# Minibinder mutations against a Planctomycetota acyl-CoA thioesterase

The target was an acyl-CoA thioesterase from a Planctomycetota bacterium, possibly one domain of the full protein. The binder was a 77-residue miniprotein.

Target sequence: MTEGEVRTRVRYSETDQMGIVYHANYFLYFEMGRTEYMRSRGHAYSDLERQGMYLAVVEATCRHKASARYDDVVIIRTRVEGITKATVKFYYRVFKEEGEGEVLLAEGTTTLACVTAEGRPRRLPREVADALAT

Starting binder: MKELRKAIEEGLEKAKGAKNYPALVEINFEKNGKDFLTVLIISPDPKEILEKALKVAKENKKAYEITISVTPAKPLR

Structure prediction before any mutation:
């Protein structure tokens, strides 16, 4: 399975009053990861949505291991963990750069359901499923 | 587990009363004052939310402080 990678720098808006990245903002890091993962496979979210296909998060988990602070460089590594006829599950590991190495901050998953613009379940197109399975 | 069920049910009733379904339920587990696990569940079905939330709590039931927020769902991509 191929793993995607995205880097971002922690902004003040992502931190709490103590300067620590607020736990819910890890789900935004996951979004960055899966969005770029999909793009690298030829299926940018914006293009799919223009064609009437939506992927909506129905469940997410994040296990926290360490903290990140303002101005840390965060690395999001993303892979597909599983695909059904109507869902895709992504797995994420989020690191921060520290010296010459990396510290694991969090790991987790998102499950996304394929839906219409009206929110009704639909089948994941085969070409999308095939591209994600590589 | 009984306190967690009650908290989830109360949050879901508030969301239902405000007509905010589908709801986004965020459950955060802390251990020794530090974030340990955060779970999001988004569903139009309050029974599905409760079942998934309780399953997560069962799988992680050791010595955690648990917080729950229930808000109107925003589209998450």

The site comprised a target strand running from A56 to H64, together with the helical residues H23 and F27. The binder's second strand lay along it, with F36, T38, L40 and I42 making backbone hydrogen bonds to target H64, C62, A60 and V58, respectively. All structures and effects on binding described here were computed predictions, and none was measured.

## Step 1: F36V and R77M

Following F36V and R77M, the complex showed unchanged predicted binding. V36 kept the backbone hydrogen bond to target H64, which needs no aromatic side chain. At the binder's tail, M77 gave up the arginine's contacts with target R34, Y45 and E49, and neighbouring L76 lost hold of target V57. The tail therefore seemed to contribute little here. The starting design was kept.

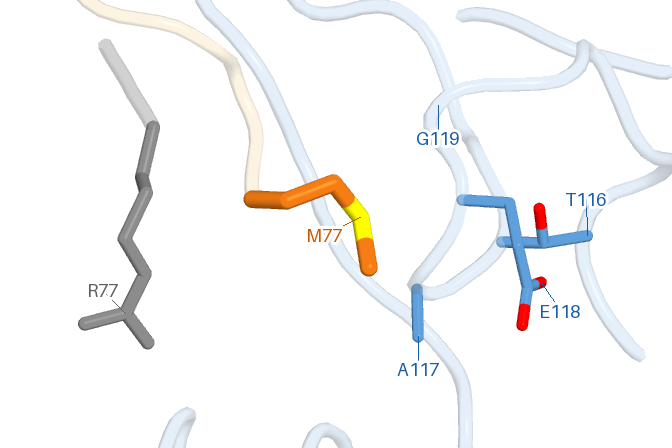
R77M near target T116, A117, E118 and G119, with the old side chain in gray, the new one in orange and target residues in blue. In every panel, a dashed line is a polar contact in that particular model; the text counts only contacts that most of the models share.

## Step 2: L37I, I41E and R77I

With L37I, I41E and R77I, the binder was predicted to bind far less readily, and the variant was dropped. It could not be placed reliably on the target. L37 had packed on target R63, I41 had grazed V58, and R77 had formed a salt bridge with E49. Glutamate at 41 may have been repelled by target E59, but the mutations were not separated.

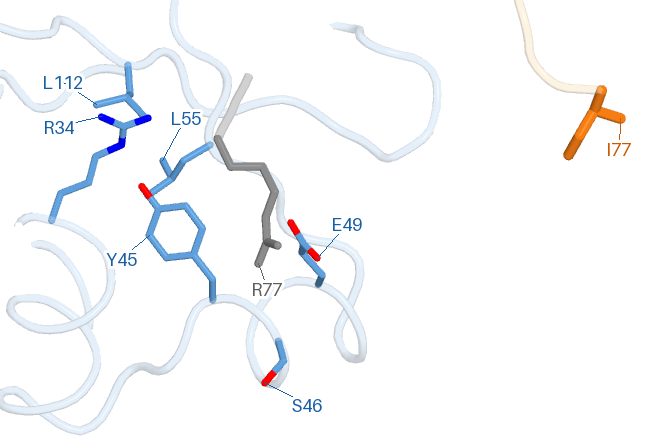
R77I with target R34, Y45, E49 and L55.

## Step 3: N28Y

The N28Y variant's predicted affinity increased, making it the best design so far. On the first strand, N28 had packed on target H23, whereas Y28 made no lasting contact. Around it, binder F29 gained packing and D35 a salt bridge with target R63, while F36 met H23. D35 left target H23 and H64, and T38 left F27. The benefit was presumably indirect, through a resettling of the strands.

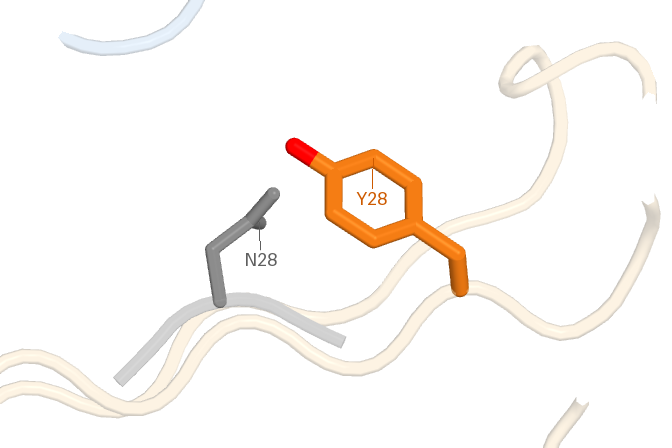
N28Y, with no target residue close enough to be drawn.

## Step 4: A7I, F29I, I41L and K58E

If tested, A7I, F29I, I41L and K58E should together come out far behind the best design so far. No dependable pose emerged, and they were discarded. Binder A7 and K58 lay in helices away from the interface, and I41 only brushed target V58. Removing the F29 ring from target R63 was one possible cause, and a disturbed binder fold another.

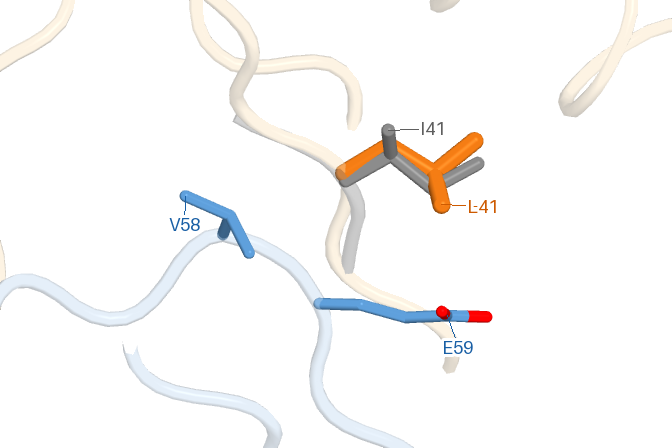
I41L with target V58 and E59.

## Step 5: E26R, F29R and F36Y

Following E26R, F29R and F36Y, the complex showed impaired predicted binding, and the set was rejected. R26 hydrogen-bonded to and packed on target H23, which E26 had only skimmed. Y36 held target H64 but lost H23. R29 still packed on target R63, but now brought positive charge against positive charge, a repulsion that may have outweighed the new contacts.

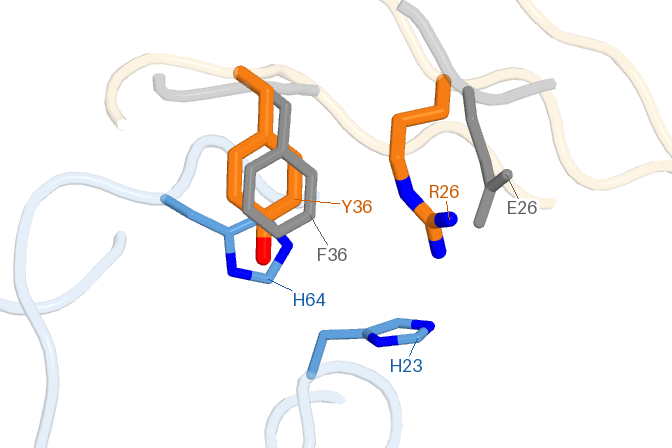
F36Y and E26R with target H23 and H64.

## Step 6: F36S, V39K, I42M and R77Y

Carrying F36S, V39K, I42M and R77Y, the binder was expected to bind about as before, so none was adopted. S36 traded ring packing for a hydrogen bond to target H23, and K39 lost the valine's packing on T61. M42 preserved the contacts with target V57 and V58. Y77 left target Y45 and E49 for Y54, L55 and A56, and binder K52 gained a salt bridge to target E59. Gains and losses may have cancelled.

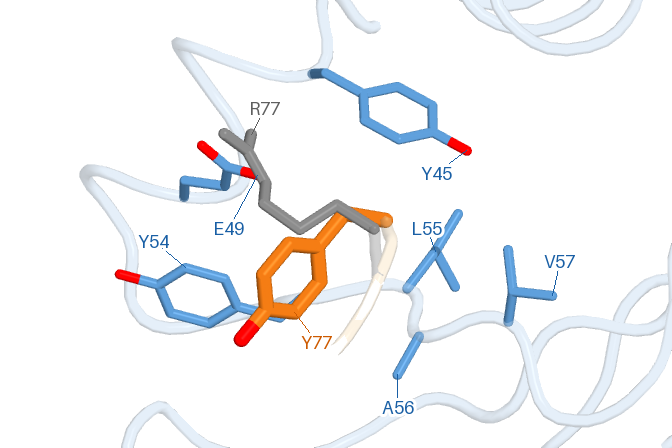
R77Y with target Y45, E49, Y54, L55 and A56.

## Step 7: D35P and I41L

Predicted affinity rose for the D35P and I41L variant, which became the best design so far. P35 exchanged a salt bridge with target R63 for packing on H64. L41 packed on target E59, where isoleucine had merely grazed V58. Binder Y28 reached target H23 and T38 regained F27, although F29 and F36 lost their packing. Proline's rigid ring may have steadied the start of the strand, but the credit belonged to the pair.

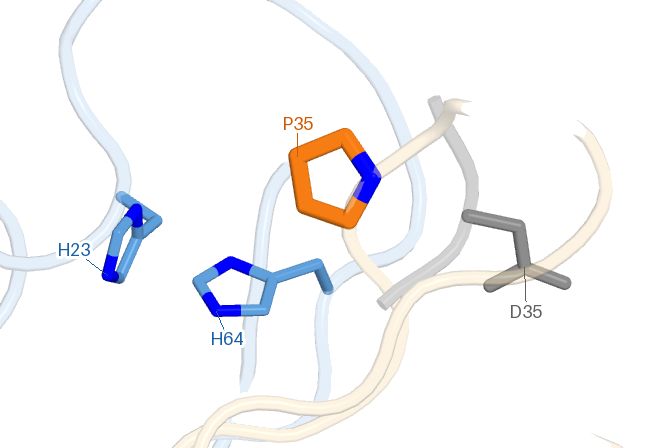
D35P with target H23 and H64.

## Step 8: N60Y, K61Y and P75L

In a test, N60Y, K61Y and P75L should come out ahead of the best design so far, and all were carried forward. From the binder's second helix, Y60 hydrogen-bonded to target R63, which the shorter asparagine had not reached. Binder Y61, like the lysine, had no stable target contact. In the tail, L75 packed on target A56, which proline had scarcely met. Either new contact could have helped.

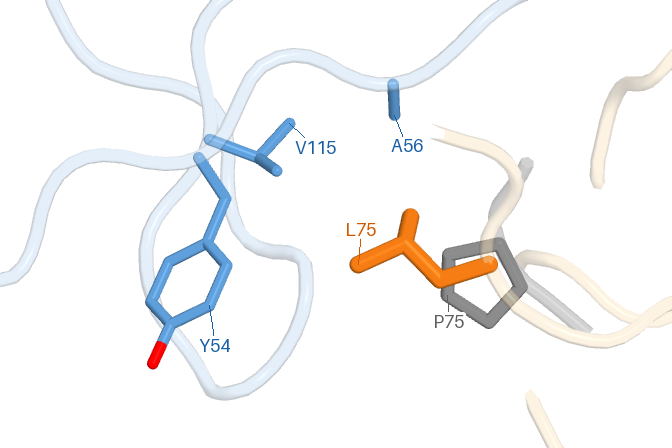
P75L with target Y54, A56 and V115.

## Step 9: L50K

Following L50K, the modelled complex showed essentially unchanged binding. Neither side chain at this second-helix position engaged the target, which probably explained why the added charge mattered little. L50 was retained.

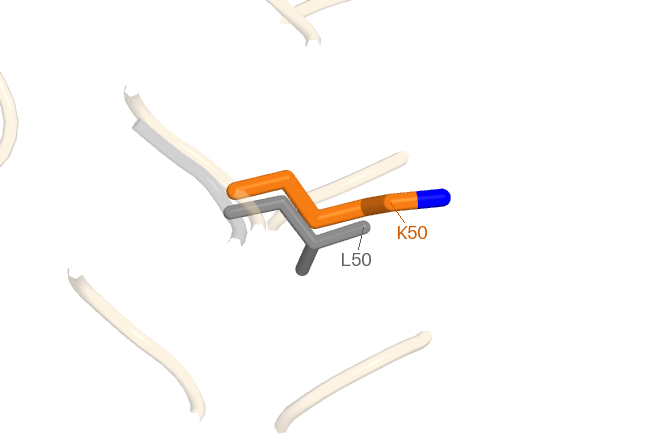
L50K, with no target residue in range.

## Step 10: Y28N, P35D, L41I and L76I

With Y28N, P35D, L41I and L76I, the binder was predicted to bind much less readily. It had no credible pose and was set aside. The first three mutations restored starting residues at positions that had packed on target H23, H64 and E59, undoing earlier gains. L76I added a beta-branched side chain where leucine had held target V57, which may have compounded the loss.

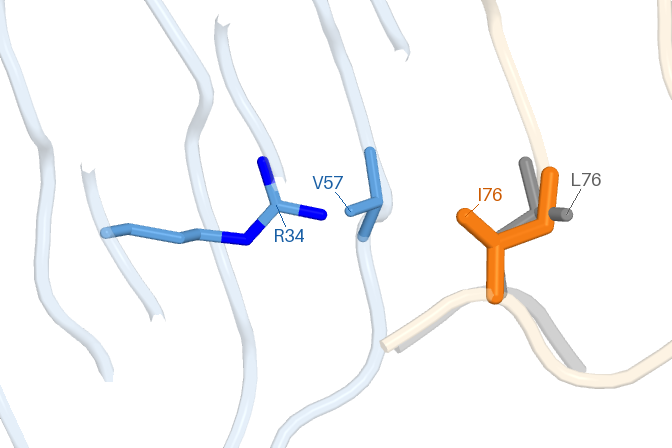
L76I with target R34 and V57.

## Step 11: K2E

The K2E variant's computed affinity was maintained. This charge reversal at the start of the first helix involved no steady target contact before or after, consistent with the neutral result. K2 stayed.

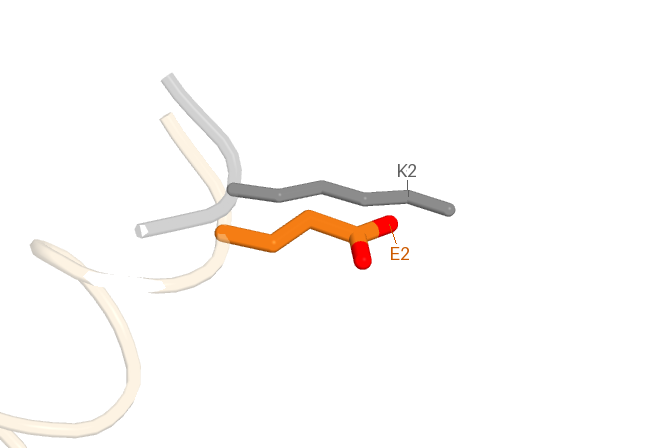
K2E, with no target residue nearby.

## Step 12: Y21R, P35D and L37N

Were Y21R, P35D and L37N tested, they should fall far behind the best design so far. The variant's placement was uncertain, and it was not kept. Loop residue Y21 had only grazed target V58, but P35 and L37 had packed on H64 and R63. Small polar replacements plausibly stripped nonpolar cover from that end of the target strand.

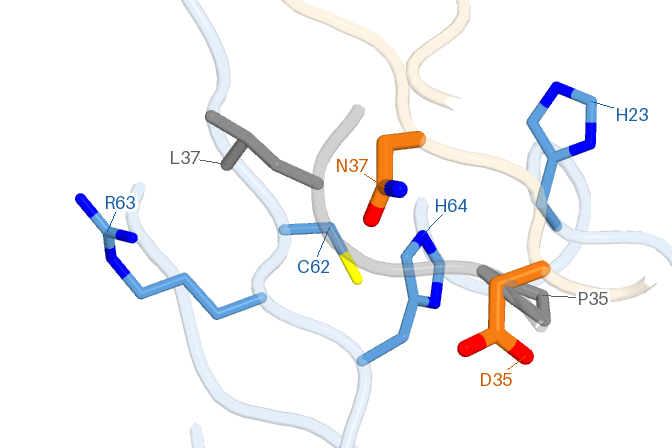
L37N and P35D with target H23, C62, R63 and H64.

## Step 13: A7I, A15L, Y28L and E59K

Following A7I, A15L, Y28L and E59K, the complex showed improved predicted binding and became the best design so far. L28 packed on target H23 as tyrosine had, and binder P35 now did so too, perhaps given room by the smaller side chain. The binder's helical positions 7, 15 and 59 had no steady target contact before or after, so any contribution from them was not visible at the interface.

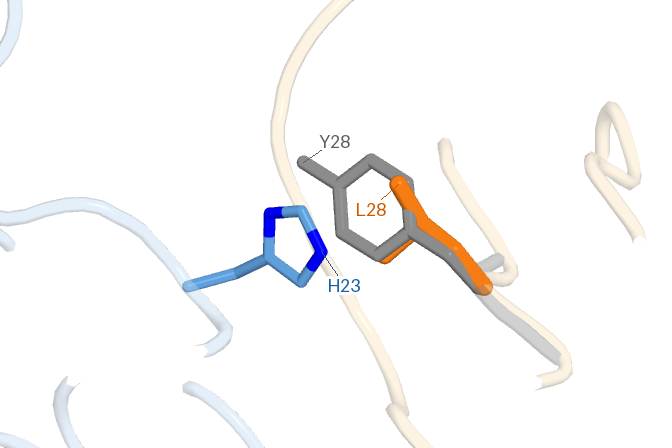
Y28L with target H23.

## Step 14: P35A, F36L and L76R

Bearing P35A, F36L and L76R, the binder was expected to bind less readily, and the variant was rejected. A35 kept target H64 but lost H23. L36 preserved the backbone bond to target H64, while R76 packed on V57 and added a backbone bond there. Losing proline's contact and rigidity was a plausible, though unisolated, cause.

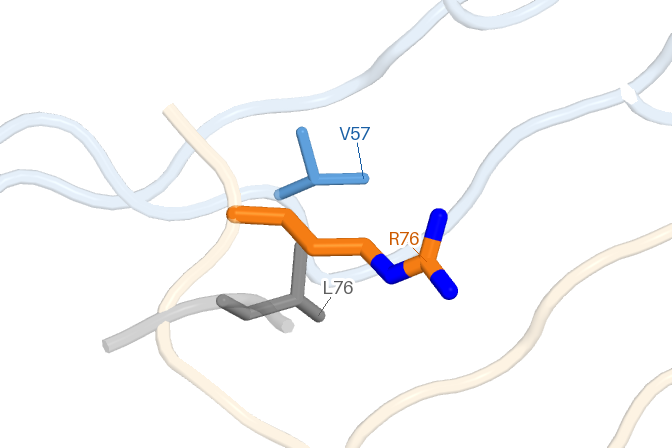
L76R with target V57.

## Step 15: F36L and I42L

Predicted affinity fell sharply for the F36L and I42L variant, which was dropped. The contacts did not explain this: L36 still bonded to target H64, and L42 kept the packing on V57 and V58 and the backbone bond to V58. Leucine's shape may have fitted poorly, but beta-branching at 42 did not look essential, since methionine had been tolerated in step 6.

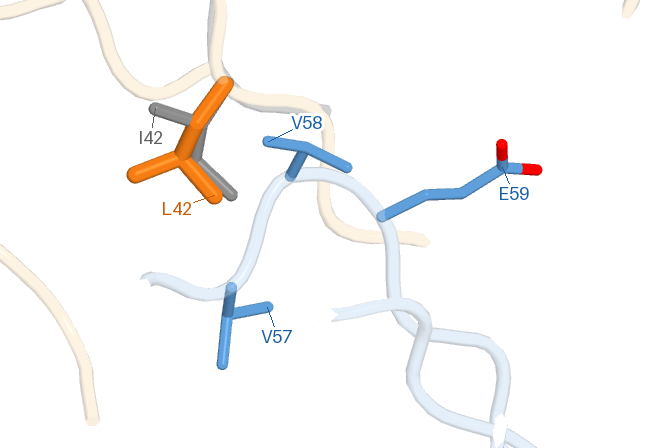
I42L with target V57, V58 and E59.

## Step 16: L4F and Y21P

If tested, L4F and Y21P should come out about level with the best design so far. Neither the first-helix position nor the loop position held the target in either form, which probably left room for such changes. Neither mutation was retained.

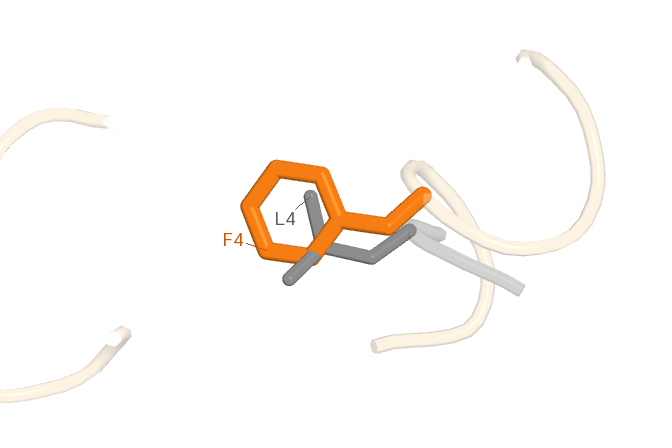
L4F, with no target residue close enough to appear.

## Step 17: F36Y, T38M and L41T

Following F36Y, T38M and L41T, the complex showed severely impaired predicted binding, with no trustworthy pose, and the set was discarded. F36 had bonded to the backbone of target H64. T38 had packed on target H23 and F27 and hydrogen-bonded to C62 and H64. Methionine lacks its hydroxyl and may have crowded that spot, while T41 offered less surface than leucine to target E59.

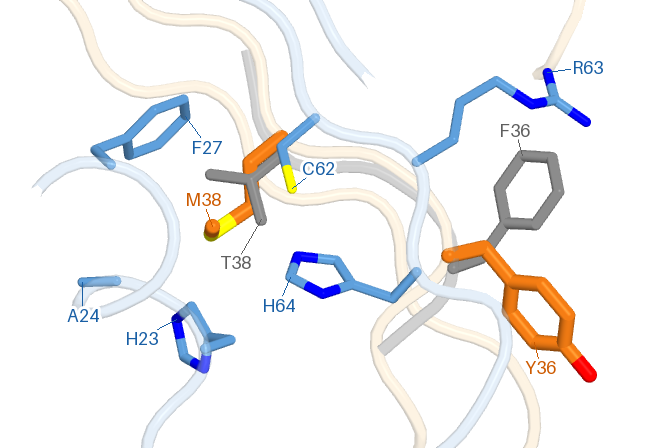
T38M and F36Y with target H23, F27, C62 and H64.

## Step 18: P35R and L41E

With P35R and L41E, the binder was predicted to bind far less readily. It lacked a reliable pose and was not kept. Arginine replaced the compact ring that had packed on target H23 and H64, and glutamate went where leucine had packed on the acidic target E59. Poor fit, repulsion or both could have been responsible.

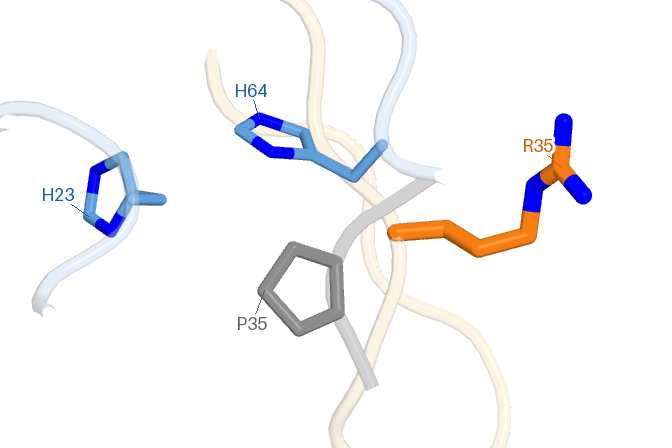
P35R with target H23 and H64.

## The final design

The best design overall came from step 13. It carried A7I, A15L, N28L, D35P, I41L, E59K, N60Y, K61Y and P75L, had a confidently modelled interface, and was predicted to bind far better than the start.

Final binder: MKELRKIIEEGLEKLKGAKNYPALVEILFEKNGKPFLTVLLISPDPKEILEKALKVAKKYYKAYEITISVTPAKLLR

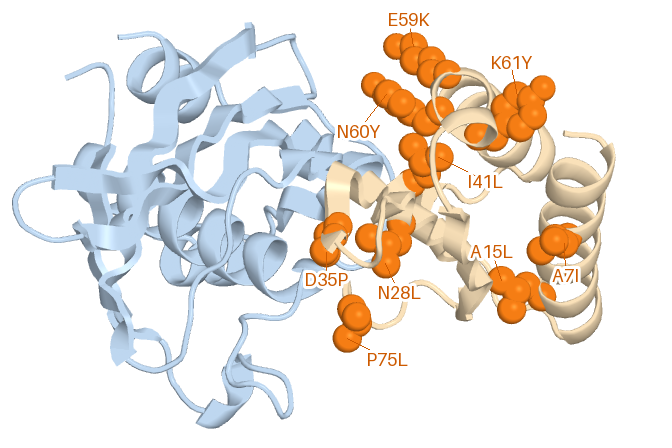
The whole final complex, with the target in pale blue, the binder in pale orange and side chains that differ from the start as orange spheres.

## What this target wants

The predictions favored a binder strand paired through positions 36, 38, 40 and 42 with the target backbone from H64 to V58. Along it, they favored a small hydroxyl-bearing residue at 38 beside target H23, F27 and H64, leucine at 40 against F27 and A60, and isoleucine at 42 against V57 and V58. Position 36 kept its backbone bond with varied side chains.

Around that core, the favored design placed L28 and P35 against target H23, with P35 also on H64, L37 against R63, L41 against E59, and L76 against V57. Polar contacts came from binder E26 to target H23 and from Y60 to target R63. The salt bridge at binder position 77 appeared dispensable.

The predictions argued against arginine at 29 facing target R63, glutamate at 41 near target E59, and replacing P35, L37 or T38, as well as against F36L combined with I42L. These warnings all came from combined mutations, so they were firmer for each set than for any single residue.